Scientist: The target is a bacterial XRE family transcriptional regulator: MGLKPSYKPLEITLIRKDKTKTDLKRDLKISPATLAKMSKGENVALSVLISICEYLECKMDEVIELVEDKETPTE

The starting nanobody, numbered sequentially, is: QLQLVESGGGLVQAGGSLRLSCTASGSIFAMGWFRQGPGKEREFVAVINWSDGSTYYVDSVKGRFTISRDNAKNTLYLQMNSLKSEDTAVYYCAATQSVLQGMQYWGKGTRVTVSS

The predicted pose of the binder on its target:
């Protein structure tokens, strides 16, 4: 079984900190392509995650978690 | 276009309880409650992820407030127990329809006053 990132913690943290996607784009200069990867549960650079933690004053587990990749073959 | 309609606010004595509700007109990714006390900035209270039902609370209300939902009625609830004077605020229902947006839609608010 494989693991993949989930950024659901980040959505909740944005809500908890009363911040939006526009704030991330404006203040951290995160590209639309990087945000799209996060929405799809794909990998992004660690530096992006670090900058988000600094900006939101939060811990890494409030940004990203690992979940099982349900598309893993089961034969 | 999402519309949010709140209800349930009022005056209550310290130690008392209130239940807030909020009905949404549309699809939901997450809904939650924020509050703004006199002379203070708006602050997060609680949120529920509509797809899996997971809940999150600000530390000051943990164990006292319970957020819940009724999917059939598209309605969000906040059960507030053991109320303190510090909980006095206008409570806002808020919602987002998609991931990584933050709250997109806001209700007009319902006032909660906790007397000591």
């Amino acid at each position: 079984m494989g693991l993949k990132p989930s950024y659901k913690p980040l959505e909740i943290t944005l809500i908890r900190k009363d911040k939006t996607k526009t704030d991330l784009k404006r203040d951290l200069k995160i590209s639309p392509a990087t945000l799209a990867k996060m929405s799809k549960g794909e990998n992004v650079a660690l530096s992006v995650l670090i900058s988000i933690c600094e900006y939101l004053e939060c811990k890494m587990d409030e940004v990203i978690e690992l979940v099982e990749d349900k598309e893993t073959p089961t034969e | 276009q999402l519309q949010l309609v709140e209800s349930g606010g009022g005056l209550v004595q310290a130690g008392g309880s209130l239940r807030l509700s909020c009905t949404a007109s549309g699809s939901i990714f997450a809904m939650g409650w924020f509050r703004q006390g006199p002379g203070k900035e708006r602050e997060f209270v609680a949120v529920i992820n509509w797809s899996d039902g997971s809940t999150y609370y600000v530390d000051s209300v943990k164990g006292r407030f319970t957020i819940s939902r009724d999917n059939a009625k598209n309605t969000l609830y906040l059960q507030m127990n053991s109320l303190k004077s510090e909980d006095t605020a206008v409570y806002y229902c808020a919602a987002t329809q998609s991931v990584l947006q933050g709250m997109q839609y806001w209700g007009k608010g319902t006032r909660v006053t906790v007397s000591s």

Colleague: Every structure and effect here is computed, with no experimental confirmation.

Scientist: Would you expect L100F+G102I to loosen this binder's hold on the target?

Colleague: Yes, the predicted hold loosens greatly. In the starting binder's CDR3 loop, Leu100 rests against target Leu10, Met38 and Ser39, while Gly102 skims the surface. The variant has no reliable placement. Added bulk may be responsible, but neither substitution can be singled out.

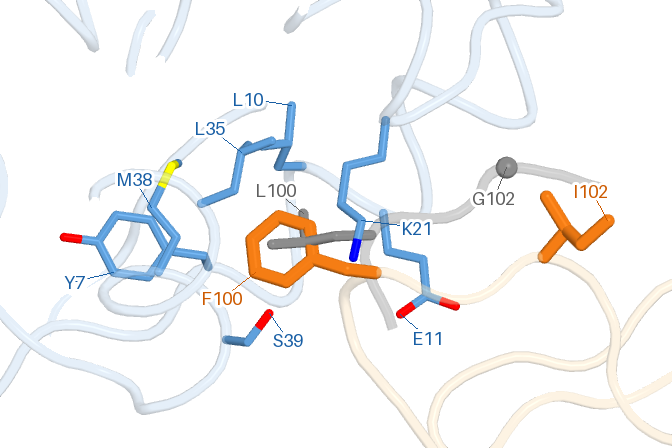
L100F+G102I near target Leu10, Met38 and Ser39, with old side chains gray, new ones orange and target residues blue. In every panel, a dashed line is a polar contact in that particular model; the discussion ignores those that don't recur across predictions.

Scientist: Does N49R weaken binding?

Colleague: No, it strengthens predicted binding. Asn49, in CDR2, only grazes target Lys8. Arginine reaches target Lys8 and Ile12 and forms a salt bridge with Glu11, apparently outweighing repulsion from the lysine. This variant becomes the template for further substitutions.

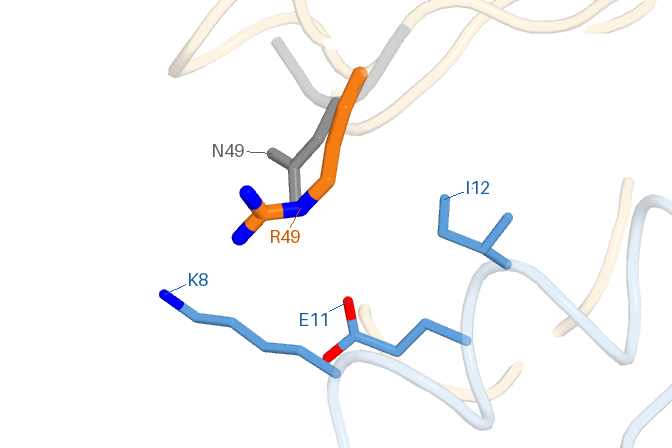
N49R beside target Lys8, Glu11 and Ile12.

Scientist: Does F29N+V47Y reduce the binder's affinity?

Colleague: Yes, computed affinity falls sharply. In the template, Phe29 lies against target Glu11 and Val47 against target Ile15. The variant's position is uncertain, so losing one ring and adding another are both possible causes.

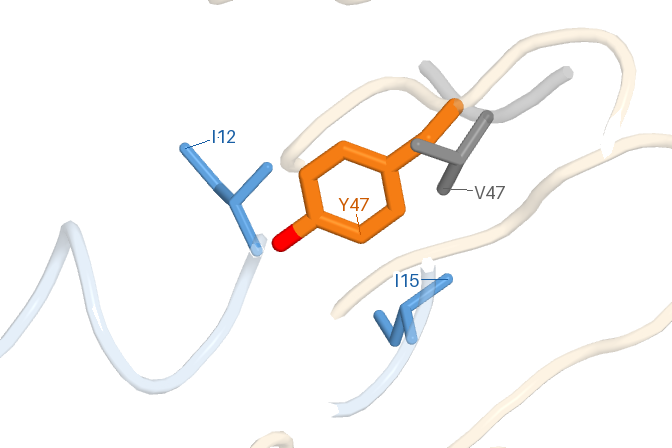
V47Y beside target Ile12 and Ile15.

Scientist: Would you keep the V99R+L100N variant or drop it?

Colleague: Drop it; modelled binding suffers badly. Binder Val99 touches target Glu11 and Ser39, and Leu100 covers a largely nonpolar target patch including Tyr7, Leu10 and Met38. No dependable complex emerges, perhaps because charged and polar replacements suit that surface poorly.

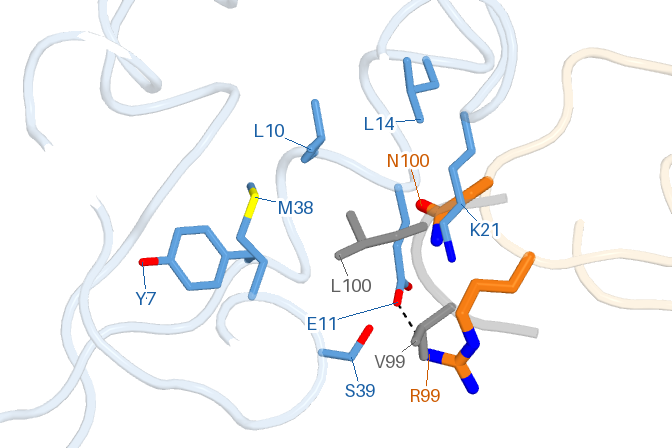
V99R+L100N near target Leu10, Glu11, Met38 and Ser39.

Scientist: Does the V99L variant bind more tightly than the template?

Colleague: No, it is predicted to bind far less tightly. Valine fits against target Glu11 and Ser39, whereas leucine leaves the binder without a clear placement. Its longer hydrocarbon chain may be awkward between these polar neighbours.

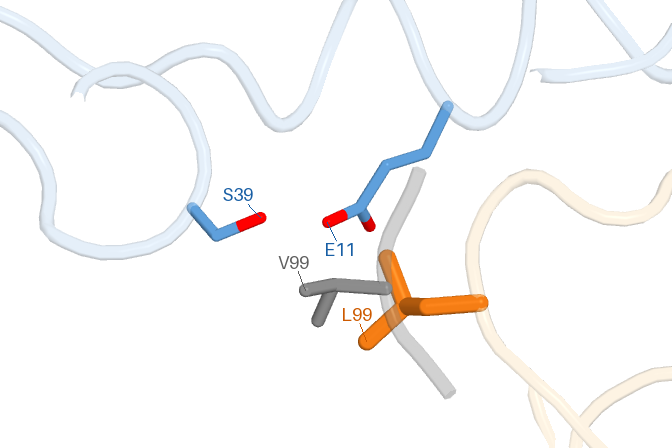
V99L beside target Glu11 and Ser39.

Scientist: Would you expect V99N to loosen the hold?

Colleague: No, the modelled hold tightens. Asparagine stays against target Glu11 and hydrogen-bonds to the backbone of target Ser39. It resembles leucine in shape, so its polar amide probably makes the difference. V99N joins N49R in the template.

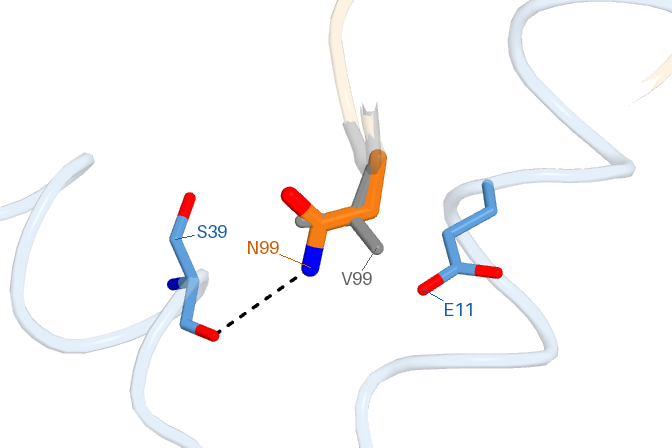
V99N beside target Glu11 and Ser39.

Scientist: Does T96I weaken binding?

Colleague: Yes, severely, in the prediction. Thr96, in CDR3, only brushes target Ile15, and the isoleucine variant cannot be placed reliably. That faint contact doesn't explain so large a loss.

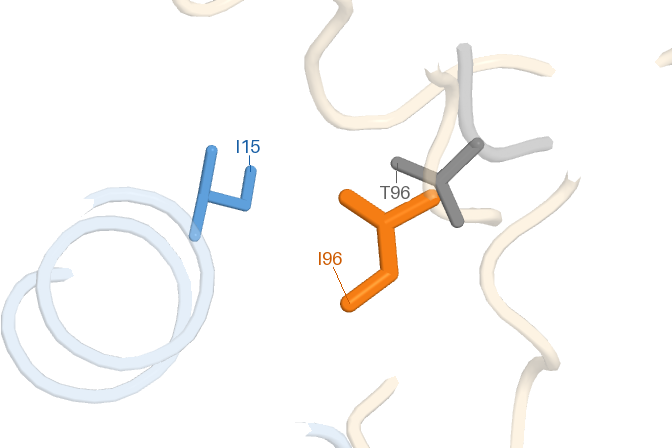
T96I beside target Ile15.

Scientist: Does L100H reduce affinity?

Colleague: Yes, expected affinity drops steeply. Leucine's contacts with target Leu10, Glu11, Met38 and Ser39 give way to an uncertain arrangement. Histidine's flat, polar ring is probably a poor partner for the leucine and methionine there.

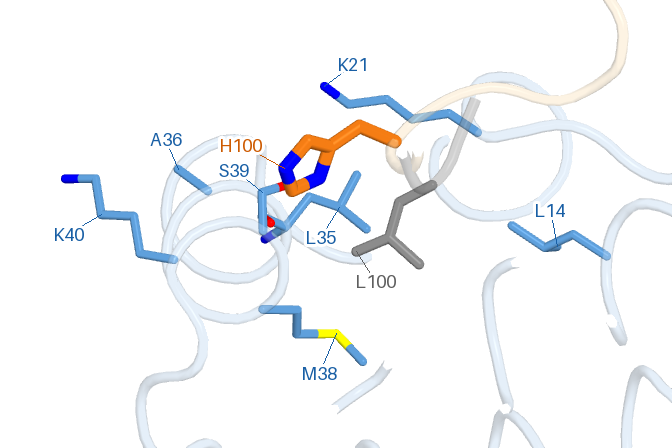
L100H laid onto the earlier design's pose, near target Leu14, Met38 and Ser39.

Scientist: Would you keep or drop L100Y?

Colleague: Drop it; predicted binding is much weaker. Tyrosine keeps target Glu11 but leaves Leu10, Met38 and Ser39 for Leu14 and Lys21, making a backbone hydrogen bond with the latter. Binder Asn99 also loses its bond to target Ser39. The new contacts apparently cannot replace the old.

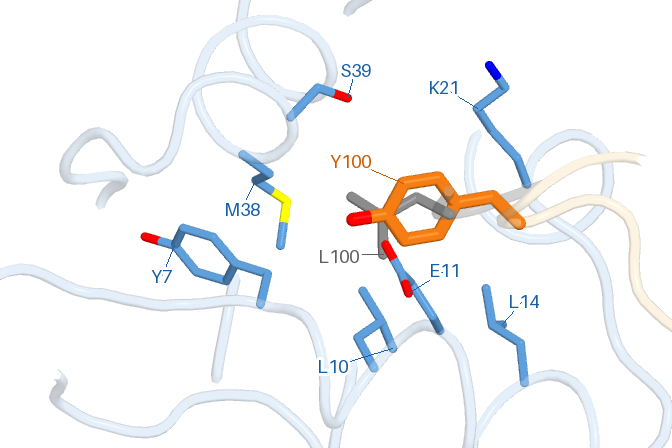
L100Y among target Leu10, Leu14, Lys21 and Met38.

Scientist: Does the R49Q variant bind more tightly than the template?

Colleague: No, about as tightly, by the prediction. Glutamine still lies against target Lys8 and Ile12. The salt bridge to target Glu11 goes, but binder Asp52 gains one with target Lys8, which may compensate. Reach may matter more than charge here. The template keeps Arg49.

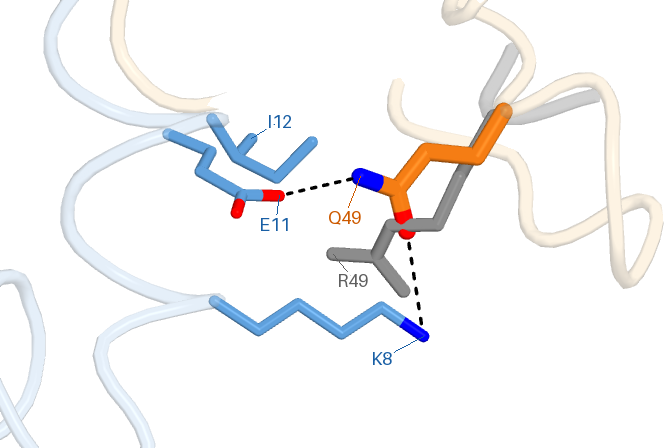
R49Q beside target Lys8, Glu11 and Ile12.

Scientist: Would you expect A30E+L100F to loosen the hold?

Colleague: Yes, the computed hold is far looser. Binder Ala30 hardly reaches target Ile15, while Leu100 sits against target Leu10 and Met38. A charge near isoleucine or a rigid ring at position 100 could hurt, but there is no trustworthy structure to tell us which.

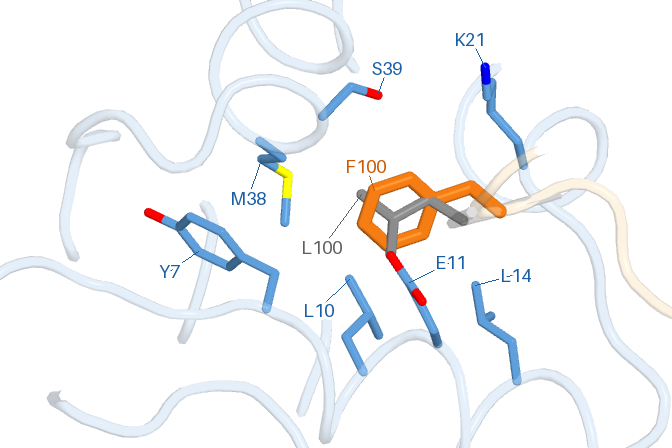
L100F near target Leu10, Glu11, Met38 and Ser39.

Scientist: Does Q101R weaken binding?

Colleague: Yes, predicted binding weakens greatly. Binder Gln101 and target Lys21 share a hydrogen bond between their backbones, and the variant has no convincing placement. Arginine could make the same bond, so repulsion from the lysine is a possible cause.

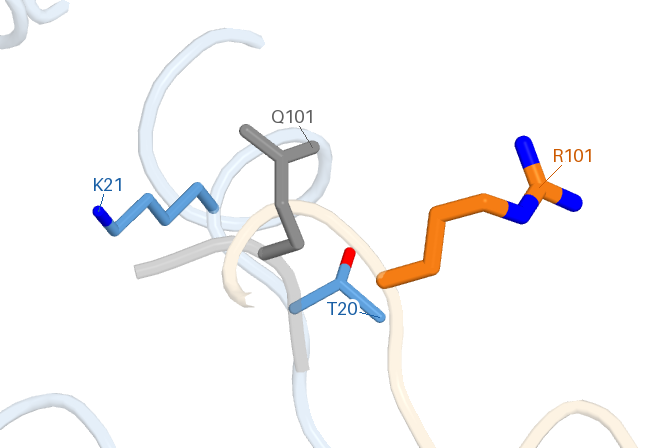
Q101R beside target Thr20 and Lys21.

Scientist: Does T96L reduce affinity?

Colleague: Yes, modelled affinity decreases, though less than with isoleucine. Leucine, like threonine, just grazes target Ile15, and binder Asp52 even gains a salt bridge with target Lys8. The contacts leave the loss unexplained; threonine's size or hydroxyl may help shape the loop.

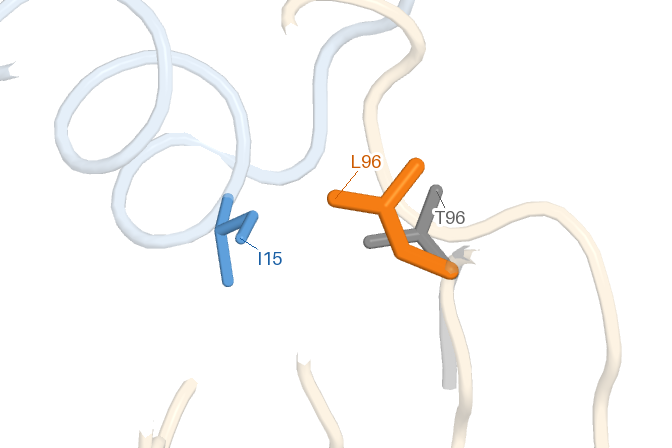
T96L beside target Ile15.

Scientist: Would you keep R49D+L100D or drop it?

Colleague: Drop it; expected binding suffers heavily, and no reliable complex is found. Binder position 49 now carries the same charge as its former partner, target Glu11, while position 100 offers a charge to nonpolar target Leu10 and Met38. Either could be costly.

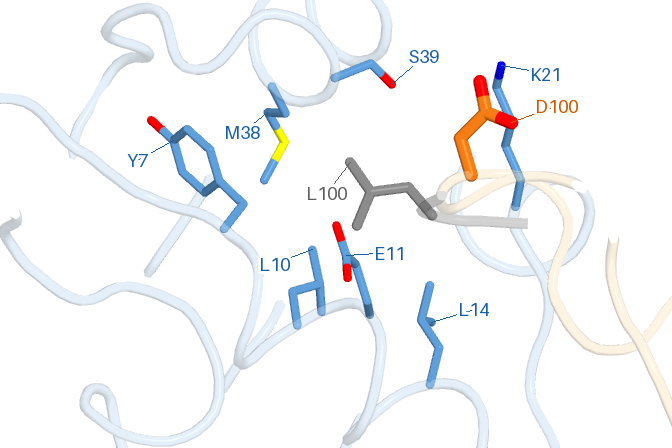
L100D laid onto the earlier design's pose, near target Leu10, Glu11 and Met38.

Scientist: Does the A30L variant bind more tightly than the template?

Colleague: Yes, it is predicted to. Where alanine scarcely met target Ile15, this CDR1 leucine spans Glu11, Ile12 and Ile15 on the target helix, probably filling spare room. Binder Arg49 loses touch with target Ile12, but binder Asn99 and Leu100 gain packing against target Ser39 and Tyr7, respectively. A30L enters the template.

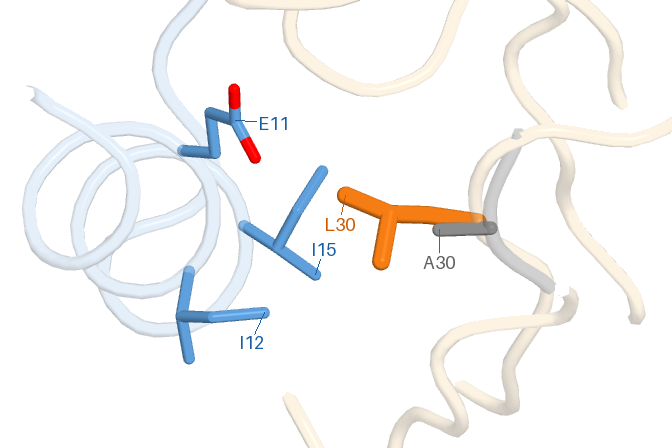
A30L beside target Glu11, Ile12 and Ile15.

Scientist: Would you expect L100W to loosen the hold?

Colleague: Yes, the predicted hold loosens drastically. Tryptophan loses target Tyr7 but adds Leu14, Leu35 and a hydrogen bond to Ser39. Meanwhile, binder Asn99 loses both its bond and its packing with target Ser39, and binder Leu30 parts from target Glu11. The large ring seems to gain contacts at its neighbours' expense.

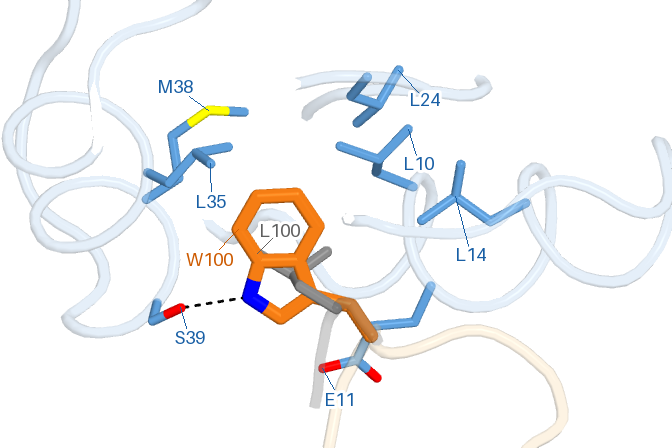
L100W among target Leu10, Leu14, Leu35, Met38 and Ser39.

Scientist: Does G102Q weaken binding?

Colleague: Yes, computed binding is far weaker. Binder Gly102 lightly touches target Leu14, Ile15, Lys19 and Thr20, and with glutamine the arrangement becomes uncertain. There may be no room for a side chain, or the loop may need glycine's flexibility.

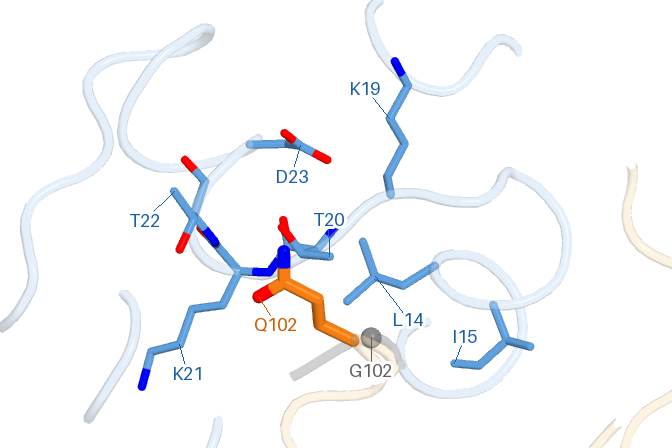
G102Q laid onto the earlier design's pose, near target Leu14, Ile15, Lys19 and Thr20.

Scientist: Does F29H+Y56N reduce affinity?

Colleague: No, predicted affinity increases. Binder His29 keeps phenylalanine's contact with target Glu11 and adds a hydrogen bond to it. Binder Asn56 keeps tyrosine's contact with target Ile12 and also touches and hydrogen-bonds to target Arg16. Backbone hydrogen bonds appear from binder Tyr57 to that arginine and from binder Leu100 to target Glu11, although binder Leu30 and Asn99 lose packing against target Ile12 and Glu11, respectively. The added bonds plausibly explain the gain, but neither substitution can take sole credit. Both are kept.

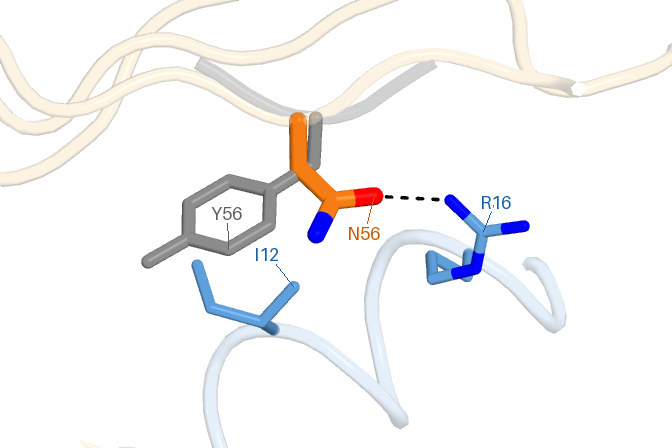
Y56N beside target Ile12 and Arg16.

Scientist: Which variant ranks highest overall?

Colleague: F29H+A30L+N49R+Y56N+V99N, which has a confidently modelled interface and is predicted to bind far better than the start: QLQLVESGGGLVQAGGSLRLSCTASGSIHLMGWFRQGPGKEREFVAVIRWSDGSTNYVDSVKGRFTISRDNAKNTLYLQMNSLKSEDTAVYYCAATQSNLQGMQYWGKGTRVTVSS

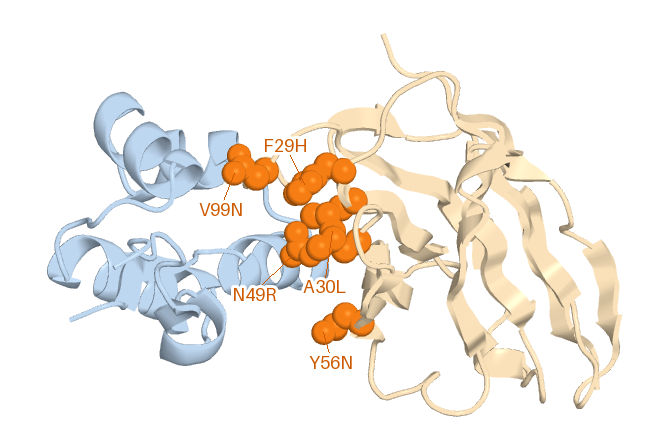
The whole final complex, with the target pale blue, the binder pale orange and side chains that differ from the start as orange spheres.

Scientist: What does this target want from a binder?

Colleague: The predictions favor snug nonpolar packing bordered by polar partners. Binder Leu100 suits the patch around target Tyr7, Leu10 and Met38, while binder Leu30, Phe34, Phe44, Val47 and Met103 surround target Ile15. At the edges, they favor a small amide at binder position 99 for the backbone of target Ser39, a long polar side chain at 49 near target Lys8, and hydrogen-bonding residues at 29 and 56, as a pair, for target Glu11 and Arg16. Binder Arg42 forms a salt bridge with target Asp18, though no variant tests it.

In the binder, the predictions argue against rings at 100, leucine at 99, larger nonpolar residues at 96, arginine at 101 and bulk in place of Gly102. They favor extra size where there seems to be room, as at 30, and a close fit with little added bulk in CDR3.